# Mutating a minibinder against a Triatominae salivary lipocalin

The target was a putative salivary lipocalin from Triatominae, the blood-feeding kissing bugs. Its binding site spanned several β-strands and neighbouring loops.

Target sequence: MNTVLIILGTIAFAFAEQPPTVQECLNLTAKANFEPQNYFKGVWYLSYIKYADPTGICRVSKLDTLSDGSVQKKTYGYTESGKGTDFFHVNCNGTLKSGGAIVSFHCEQSGNEGGEPIKFEMDGKVLETDYNNFSVYYICYKSGENLKENFLVASRHKGGEVTDDSKIAETLKTHGQYLDKFVSNKNVICKDHPDF

Starting minibinder, 79 residues: GRRSPAEREAVVREAAKYYRFLGRYSREAMREQLAATDDPDVARAIIENHLWGYILPDDVLNLTAEELRLFVEAIERER

In silico complex, binder last:
């Protein structure tokens, strides 16, 4: 009896919307007067994402600016399977473009138990930020020949809490996006990575 | 287009690399979910649910029913 409901729930979960394959990245207007020295440091906690994936909403990124002016981004997240928790890591190194609001990353997602790392290219574009609380950004990334895109909202506050949803929603709307259509972490208790 | 036998084997081999990338709990969960169905549409949904967040090529995302069967056989041999 309950087995049928569990199977149907698994099927429903398997149909979650994935990031679309696109022919080209959107040419969105990046944040004006961007201050990369105030952005590419410390920690950003994922708060909202437009297209969910199996790695979930509980992602945390540490950013550093290196002595050569490049950016290092170290991200963790995890999946839960009913069998346990699998943490993943993505390490990216990025070159800042005009003003720093656009970054071209070379990324590796680490493999587990003998798997090869997955390498991919990703452009990040900051659409709005107040540096100390929230960030709204767009990514366009490539693995093999496929381009995919997503929109993300990150927070400086652990747990991904944001203090001004109205500014975030306004920013997204100017780019044709609607925050109420995004996946949120507001009802999720995220696990900390033991060694991050 | 329709893939040749050699192209089909190559696509399955590539998909198996992404299976090996998964963490041990996700691999165990995927195997149990696949063992509970023989419907290729359900099997596709299960595989895509576990793999699509790891930036898969379109060929891997669009496995045929035969390729899905071969993929399941391949991951069973790696147990």
């Amino acid at each position: 009896m309950n087995t049928v409901l569990i199977i149907l729930g698994t099927i429903a979960f398997a149909f979650a919307e994935q990031p679309p394959t696109v022919q080209e990245c959107l040419n969105l207007t990046a944040k004006a007067n961007f201050e990369p020295q105030n952005y590419f440091k410390g920690v950003w906690y994922l708060s909202y994402i437009k297209y969910a994936d199996p790695t979930g909403i509980c992602r945390v990124s540490k950013l550093d600016t290196l002595s050569d002016g490049s950016v290092q981004k170290k991200t963790y997240g995890y999946t839960e399977s009913g069998k346990g928790t699998d943490f993943f890591h993505v390490n990216c190194n990025g070159t800042l473009k005009s003003g720093g609001a656009i970054v071209s990353f070379h990324c590796e997602q680490s493999g587990n138990e003998g798997g090869e790392p997955i390498k991919f290219e990703m452009d990040g574009k900051v659409l709005e930020t107040d540096y100390n609380n929230f960030s709204v950004y767009y990514i366009c990334y490539k693995s093999g020949e496929n381009l995919k895109e997503n929109f993300l909202v990150a927070s400086r506050h652990k747990g991904g809490e944001v203090t001004d949803d109205s500014k975030i929603a306004e920013t997204l709307k100017t780019h044709g996006q609607y925050l109420d259509k995004f996946v949120s972490n507001k009802n999720v208790i995220c696990k900390d990575h033991p060694d991050f | 287009g329709r893939r040749s036998p050699a192209e089909r084997e190559a696509v399955v081999r590539e998909a198996a690399k992404y299976y090996r990338f998964l963490g041990r709990y996700s691999r165990e969960a995927m195997r149990e979910q696949l063992a509970a169905t023989d419907d290729p549409d359900v099997a596709r949904a299960i595989i895509e649910n576990h793999l699509w967040g790891y930036i898969l090529p379109d060929d891997v995302l669009n496995l045929t029913a035969e390729e899905l069967r071969l993929f399941v056989e391949a991951i069973e041999r790696e147990r």

All complexes were modelled, so structures and binding outcomes alike were predictions, not measurements. Each mutant was built from, and compared with, the best design so far, called the template. Mutated positions always belong to the binder.

## G to Q at position 23, I to R at position 55

Both residues sat in loops: G23 grazed target D86 and N112, while I55 rested against target F120, Y141 and S143. The predicted verdict was a severely impaired binder. The mutant could not be placed reliably on the target. A charge beside aromatic rings may have been costly, but so may the loss of a flexible glycine.

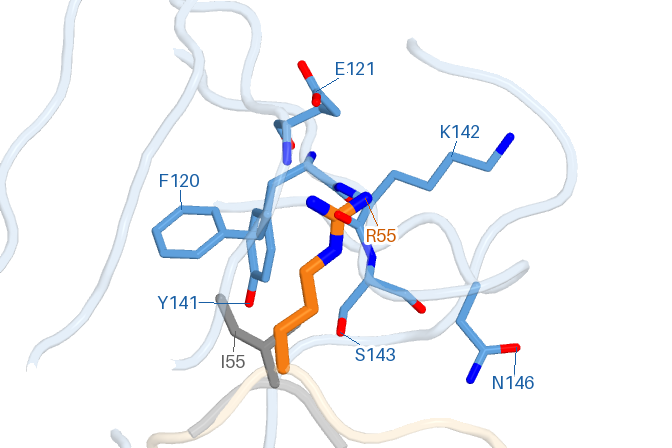
I to R at position 55, overlaid on the template's pose, with the old side chain gray, the new one orange and target residues, including F120, Y141 and S143, blue. Dashes in these pictures mark polar contacts in a single prediction; the text follows the consensus of the predictions, so the two can differ.

## F to N at position 21

F21, in helix 1, contacted target S110, G111 and I118 and shared a backbone hydrogen bond with N112. With this mutation included, the binder was predicted to far outbind the template, and it became the new template. N21 kept I118 and hydrogen-bonded to the target backbone at Q109 and E116. Exposed backbone probably suited a small amide better than a phenyl ring.

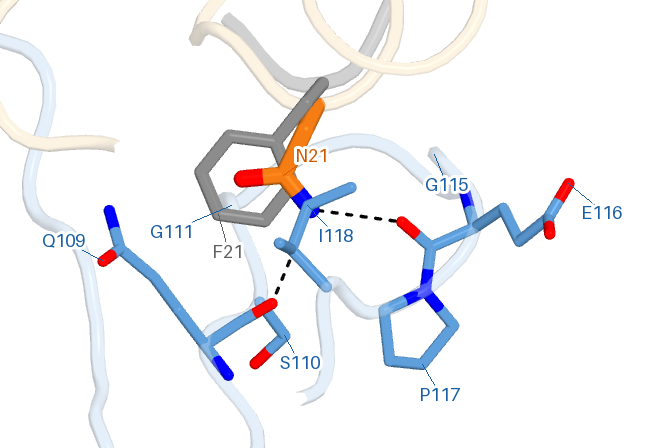
F to N at position 21, beside target Q109, E116 and I118.

## Y to Q at position 25

Y25, in helix 2, lay along target K83, G84 and D86, with backbone hydrogen bonds to S81 and D86. The mutant was predicted to lose affinity. Q25 retained only K83, suggesting that a long, flexible amide fitted this target loop poorly.

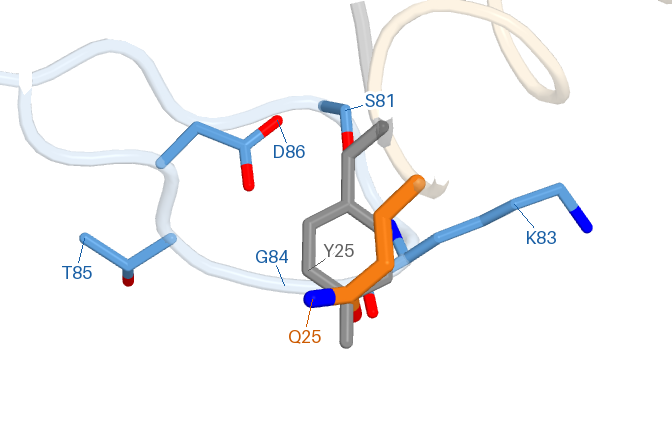
Y to Q at position 25, beside target S81, K83 and D86.

## E to K at position 28, E to I at 32, I to G at 46

E28 and E32, in helix 2, both formed salt bridges with target K83, whereas I46, in helix 3, had no lasting target contact. This entry was computed to be a much weaker binder. None of the new residues held the target, and the pose shifted. Losing the acids around K83 plausibly hurt, although glycine could also have destabilized helix 3.

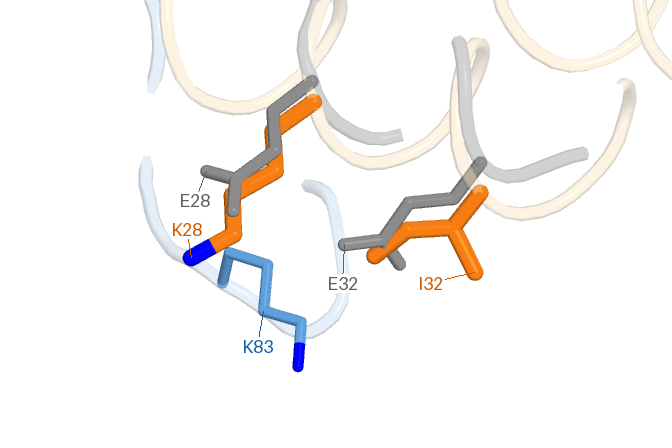
E to K at position 28 and E to I at 32, with target K83.

## R to D at position 24, A to G at 29

In helix 2, R24 made a salt bridge with target E113 and a backbone hydrogen bond to D86, while A29 touched target K83. Carrying both mutations, the binder was expected to underperform the template. D24 kept only the backbone bond, G29 scarcely reached K83, and the binder moved. Repulsion from the target's acids or a looser helix could have been responsible.

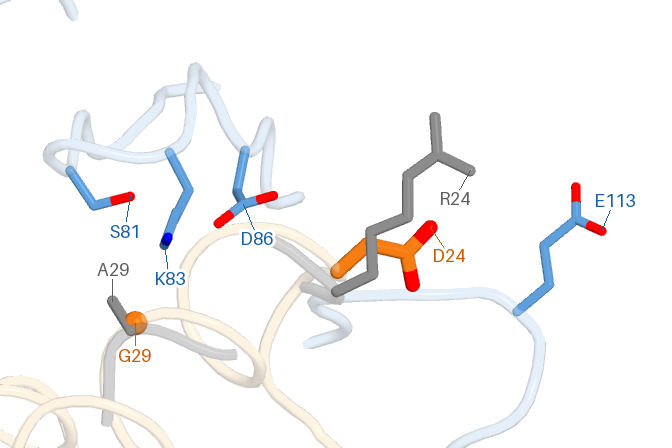
R to D at position 24 and A to G at 29, with target K83, D86 and E113.

## N to R at position 49, G to Q at 53, I to V at 55

N49, in helix 3, touched target F13 and F15. In the following loop, G53 brushed target Q109, and I55 met target F120 and Y141 through S143. The mutant gained predicted affinity and became the template.

Q53 hydrogen-bonded to target Q109 and leaned on P54, which R49 only grazed. V55 traded target F120 for N146. The new hydrogen bond was a plausible contributor, but no mutation was tested alone.

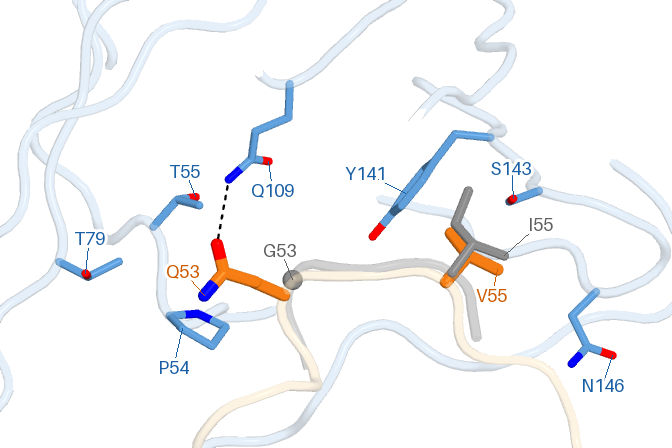
G to Q at position 53 and I to V at 55, with target P54, Q109 and Y141.

## Y to N at position 25, V to I at 55

Y25 covered target K83 through D86, and V55 touched target Y141 through S143, plus N146. The computed verdict was an improved binder, and both mutations were carried forward.

N25 kept the backbone hydrogen bonds to target S81 and D86 and added a further bond to D86. The restored I55 contacted target Y141 and K148, with a backbone bond to S143. Asparagine, shorter than glutamine, may have placed its amide better, though either mutation could have supplied the gain.

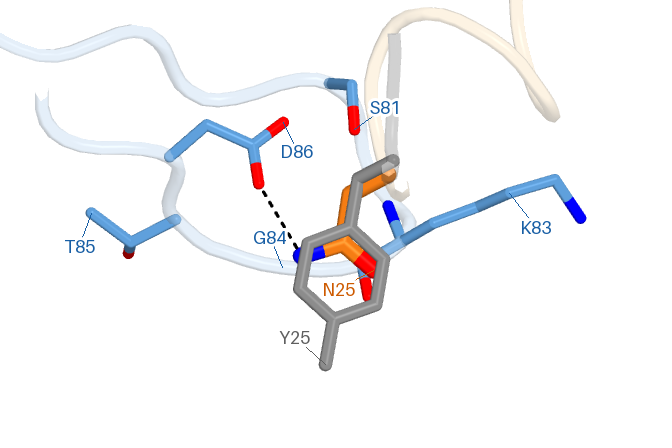
Y to N at position 25, beside target S81, K83 and D86.

## L to N at position 22

Loop residue L22 made only glancing contact with target N112. With asparagine there, predicted binding fell far below the template's. N22 skimmed target E113, the pose shifted, and binder S26 lost its hydrogen bonds to target T79 and D86. The leucine may have braced the binder's own structure, positioning helix 2.

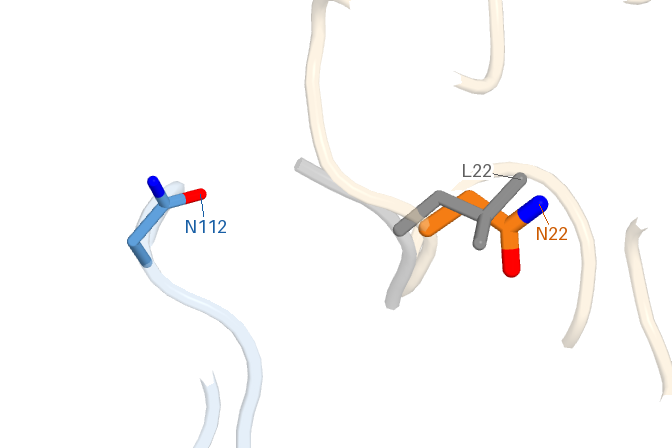
L to N at position 22, near target N112.

## K to A at position 17, Y to F at 54

K17, in helix 1, touched target I118, and loop residue Y54 lay against target Q109 and I118. The mutant kept roughly the same predicted affinity and was not adopted. A17 hardly reached I118, but F54 preserved both contacts, suggesting that the hydroxyl was dispensable.

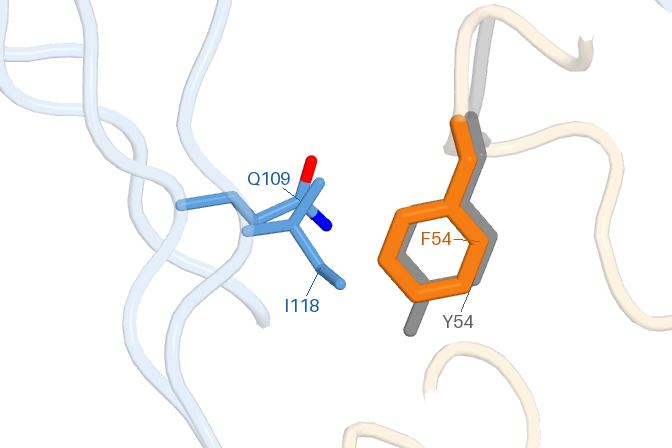
Y to F at position 54, beside target Q109 and I118.

## A to S at position 29

A29 sat against target K83. This entry was modelled as an equivalent binder, so the template stayed. S29 lightly touched target S81 and K83, and binder N25 lost its bond to S81. Another small side chain was apparently tolerable.

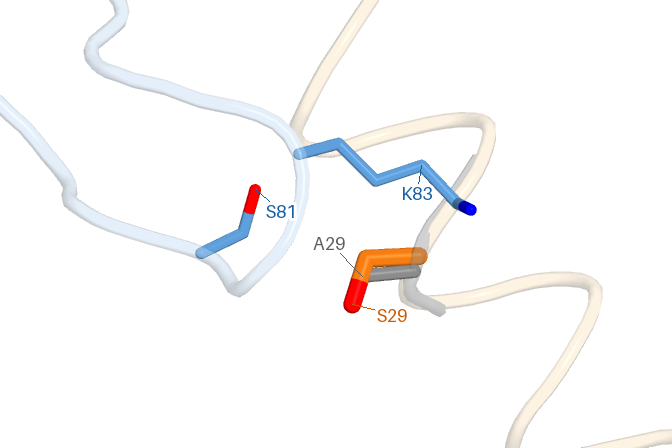
A to S at position 29, near target S81 and K83.

## N to H at position 25, E to S at 48, Q to F at 53

N25 bonded to target S81 and D86, and E48, in helix 3, touched target Q18. Q53 contacted target F88 and hydrogen-bonded to Q109. With these mutations, the binder was expected to trail the template.

H25 kept its predecessor's contacts and added a bond to the backbone of target T85, while S48 just grazed Q18. F53 spread over target R59, F88, V90 and Q109 but lost the hydrogen bond. That loss may have mattered, but the contacts gave no clear explanation.

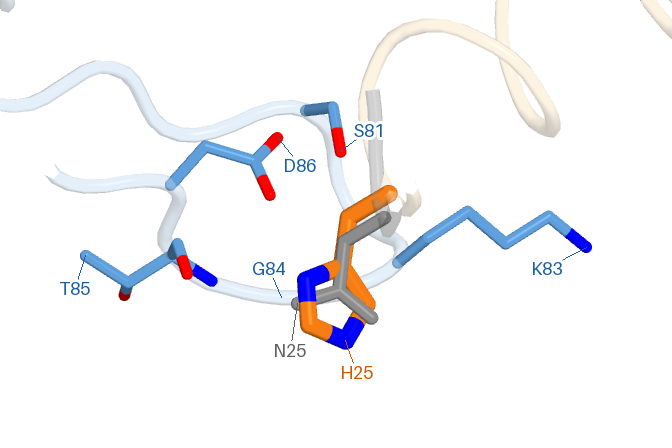
N to H at position 25, beside target S81, T85 and D86.

## E to R at position 48, R to P at 49, Q to M at 53

E48 touched target Q18, and Q53 engaged target F88 and Q109. In this template, R49 met target F13 and formed a salt bridge with target D53. Predicted affinity dropped sharply. R48 had no stable partner, P49 touched target I11, and M53 touched target T79. Lost polar bonds and a proline distorting helix 3 were both plausible causes.

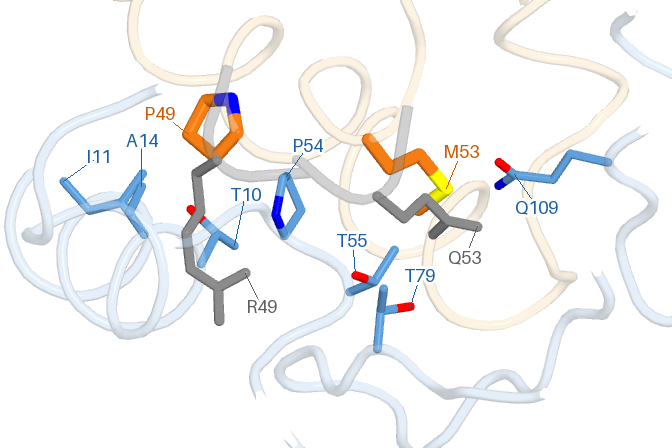
R to P at position 49 and Q to M at 53, with target I11, T79 and Q109.

## K to M at position 17, E to S at 48

K17 leaned on target I118, and E48 on target Q18. The prediction was for a comparable binder, leaving the template unchanged. M17 maintained the I118 contact and S48 hydrogen-bonded to Q18, so neither charge appeared essential.

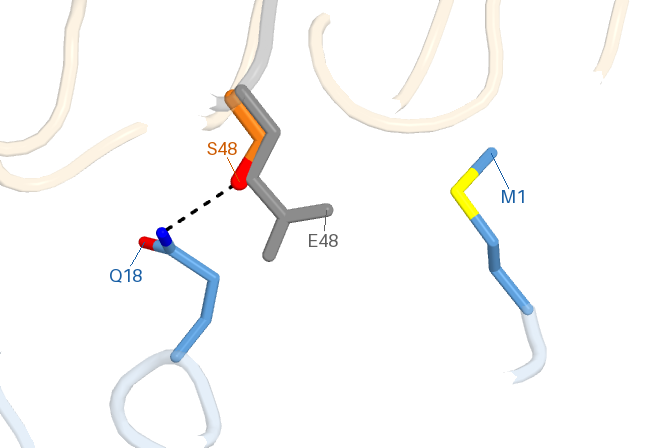
E to S at position 48, with target M1 and Q18.

## N to F at position 21, N to H at 25, Q to F at 53

All three amides made hydrogen bonds: N21 to the target backbone at Q109 and E116, N25 to target D86, and Q53 to target Q109. With all three replaced, the binder was predicted to fall well short of the template.

F21 contacted target Q109, S110 and I118, and F53 met target F88, V90 and Q109, neither forming hydrogen bonds. H25 kept its packing but only its backbone bonds. The decline exceeded that of the earlier mutant carrying H25 and F53, consistent with a preference for asparagine at 21.

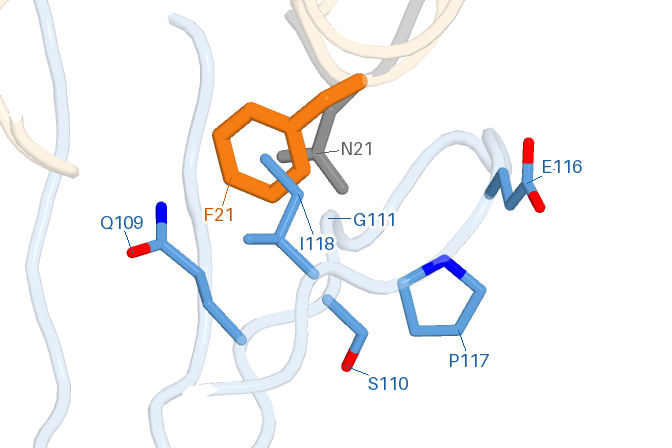
N to F at position 21, beside target Q109, E116 and I118.

## A to W at position 29

A29 offered only a methyl side chain to target K83. The mutant lost predicted affinity. W29 reached target S81, G82 and K83, but distant contacts disappeared, including the backbone bond from binder D58 to target N146. Accommodating the bulky ring may have strained the rest of the interface.

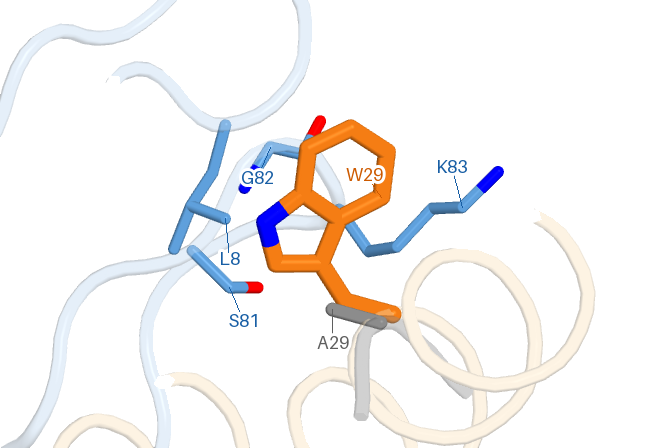
A to W at position 29, beside target S81, G82 and K83.

## The final design and what the target favored

The best design carried F to N at position 21, Y to N at 25, N to R at 49 and G to Q at 53, with position 55 back at isoleucine. It was predicted to bind far better than the start, with a confidently modelled interface.

Final sequence: GRRSPAEREAVVREAAKYYRNLGRNSREAMREQLAATDDPDVARAIIERHLWQYILPDDVLNLTAEELRLFVEAIERER

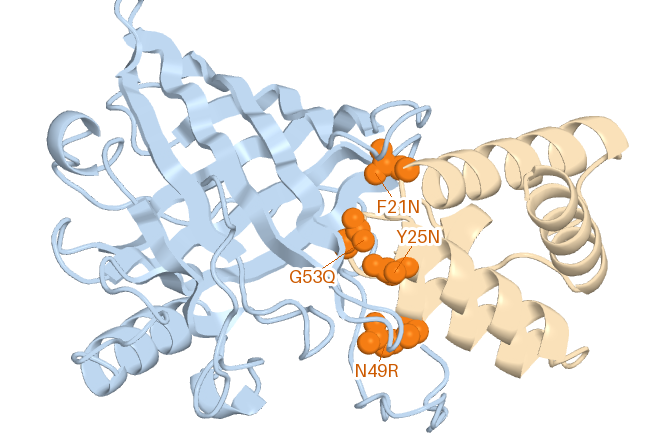
The final complex, with the target pale blue, the binder pale orange and side chains that differ from the start as orange spheres.

The predictions favored well-placed amides over broader aromatic contact at three binder positions. The clearest case was N21, which bonded to the target backbone. N25, facing target D86, and Q53, facing target Q109, were supported only in combination with other mutations.

Around these, the favored design kept S26 bonded to target T79 and D86, with acids at 28 and 32 and a small residue at 29 beside target K83. R49 paired with target D53, and binder D58 with target K148. Hydrophobic contact came from W52 on target F88, Y18 and an aromatic at 54 on target I118, and I55 on target Y141. Positions 17 and 48 tolerated some variation.

The predictions argued against phenylalanine at 21, asparagine in place of L22, glutamine at 25 and tryptophan at 29. Less directly, they disfavored removing the charges facing target K83 or E113, putting glycine or proline into helices, and placing arginine at 55.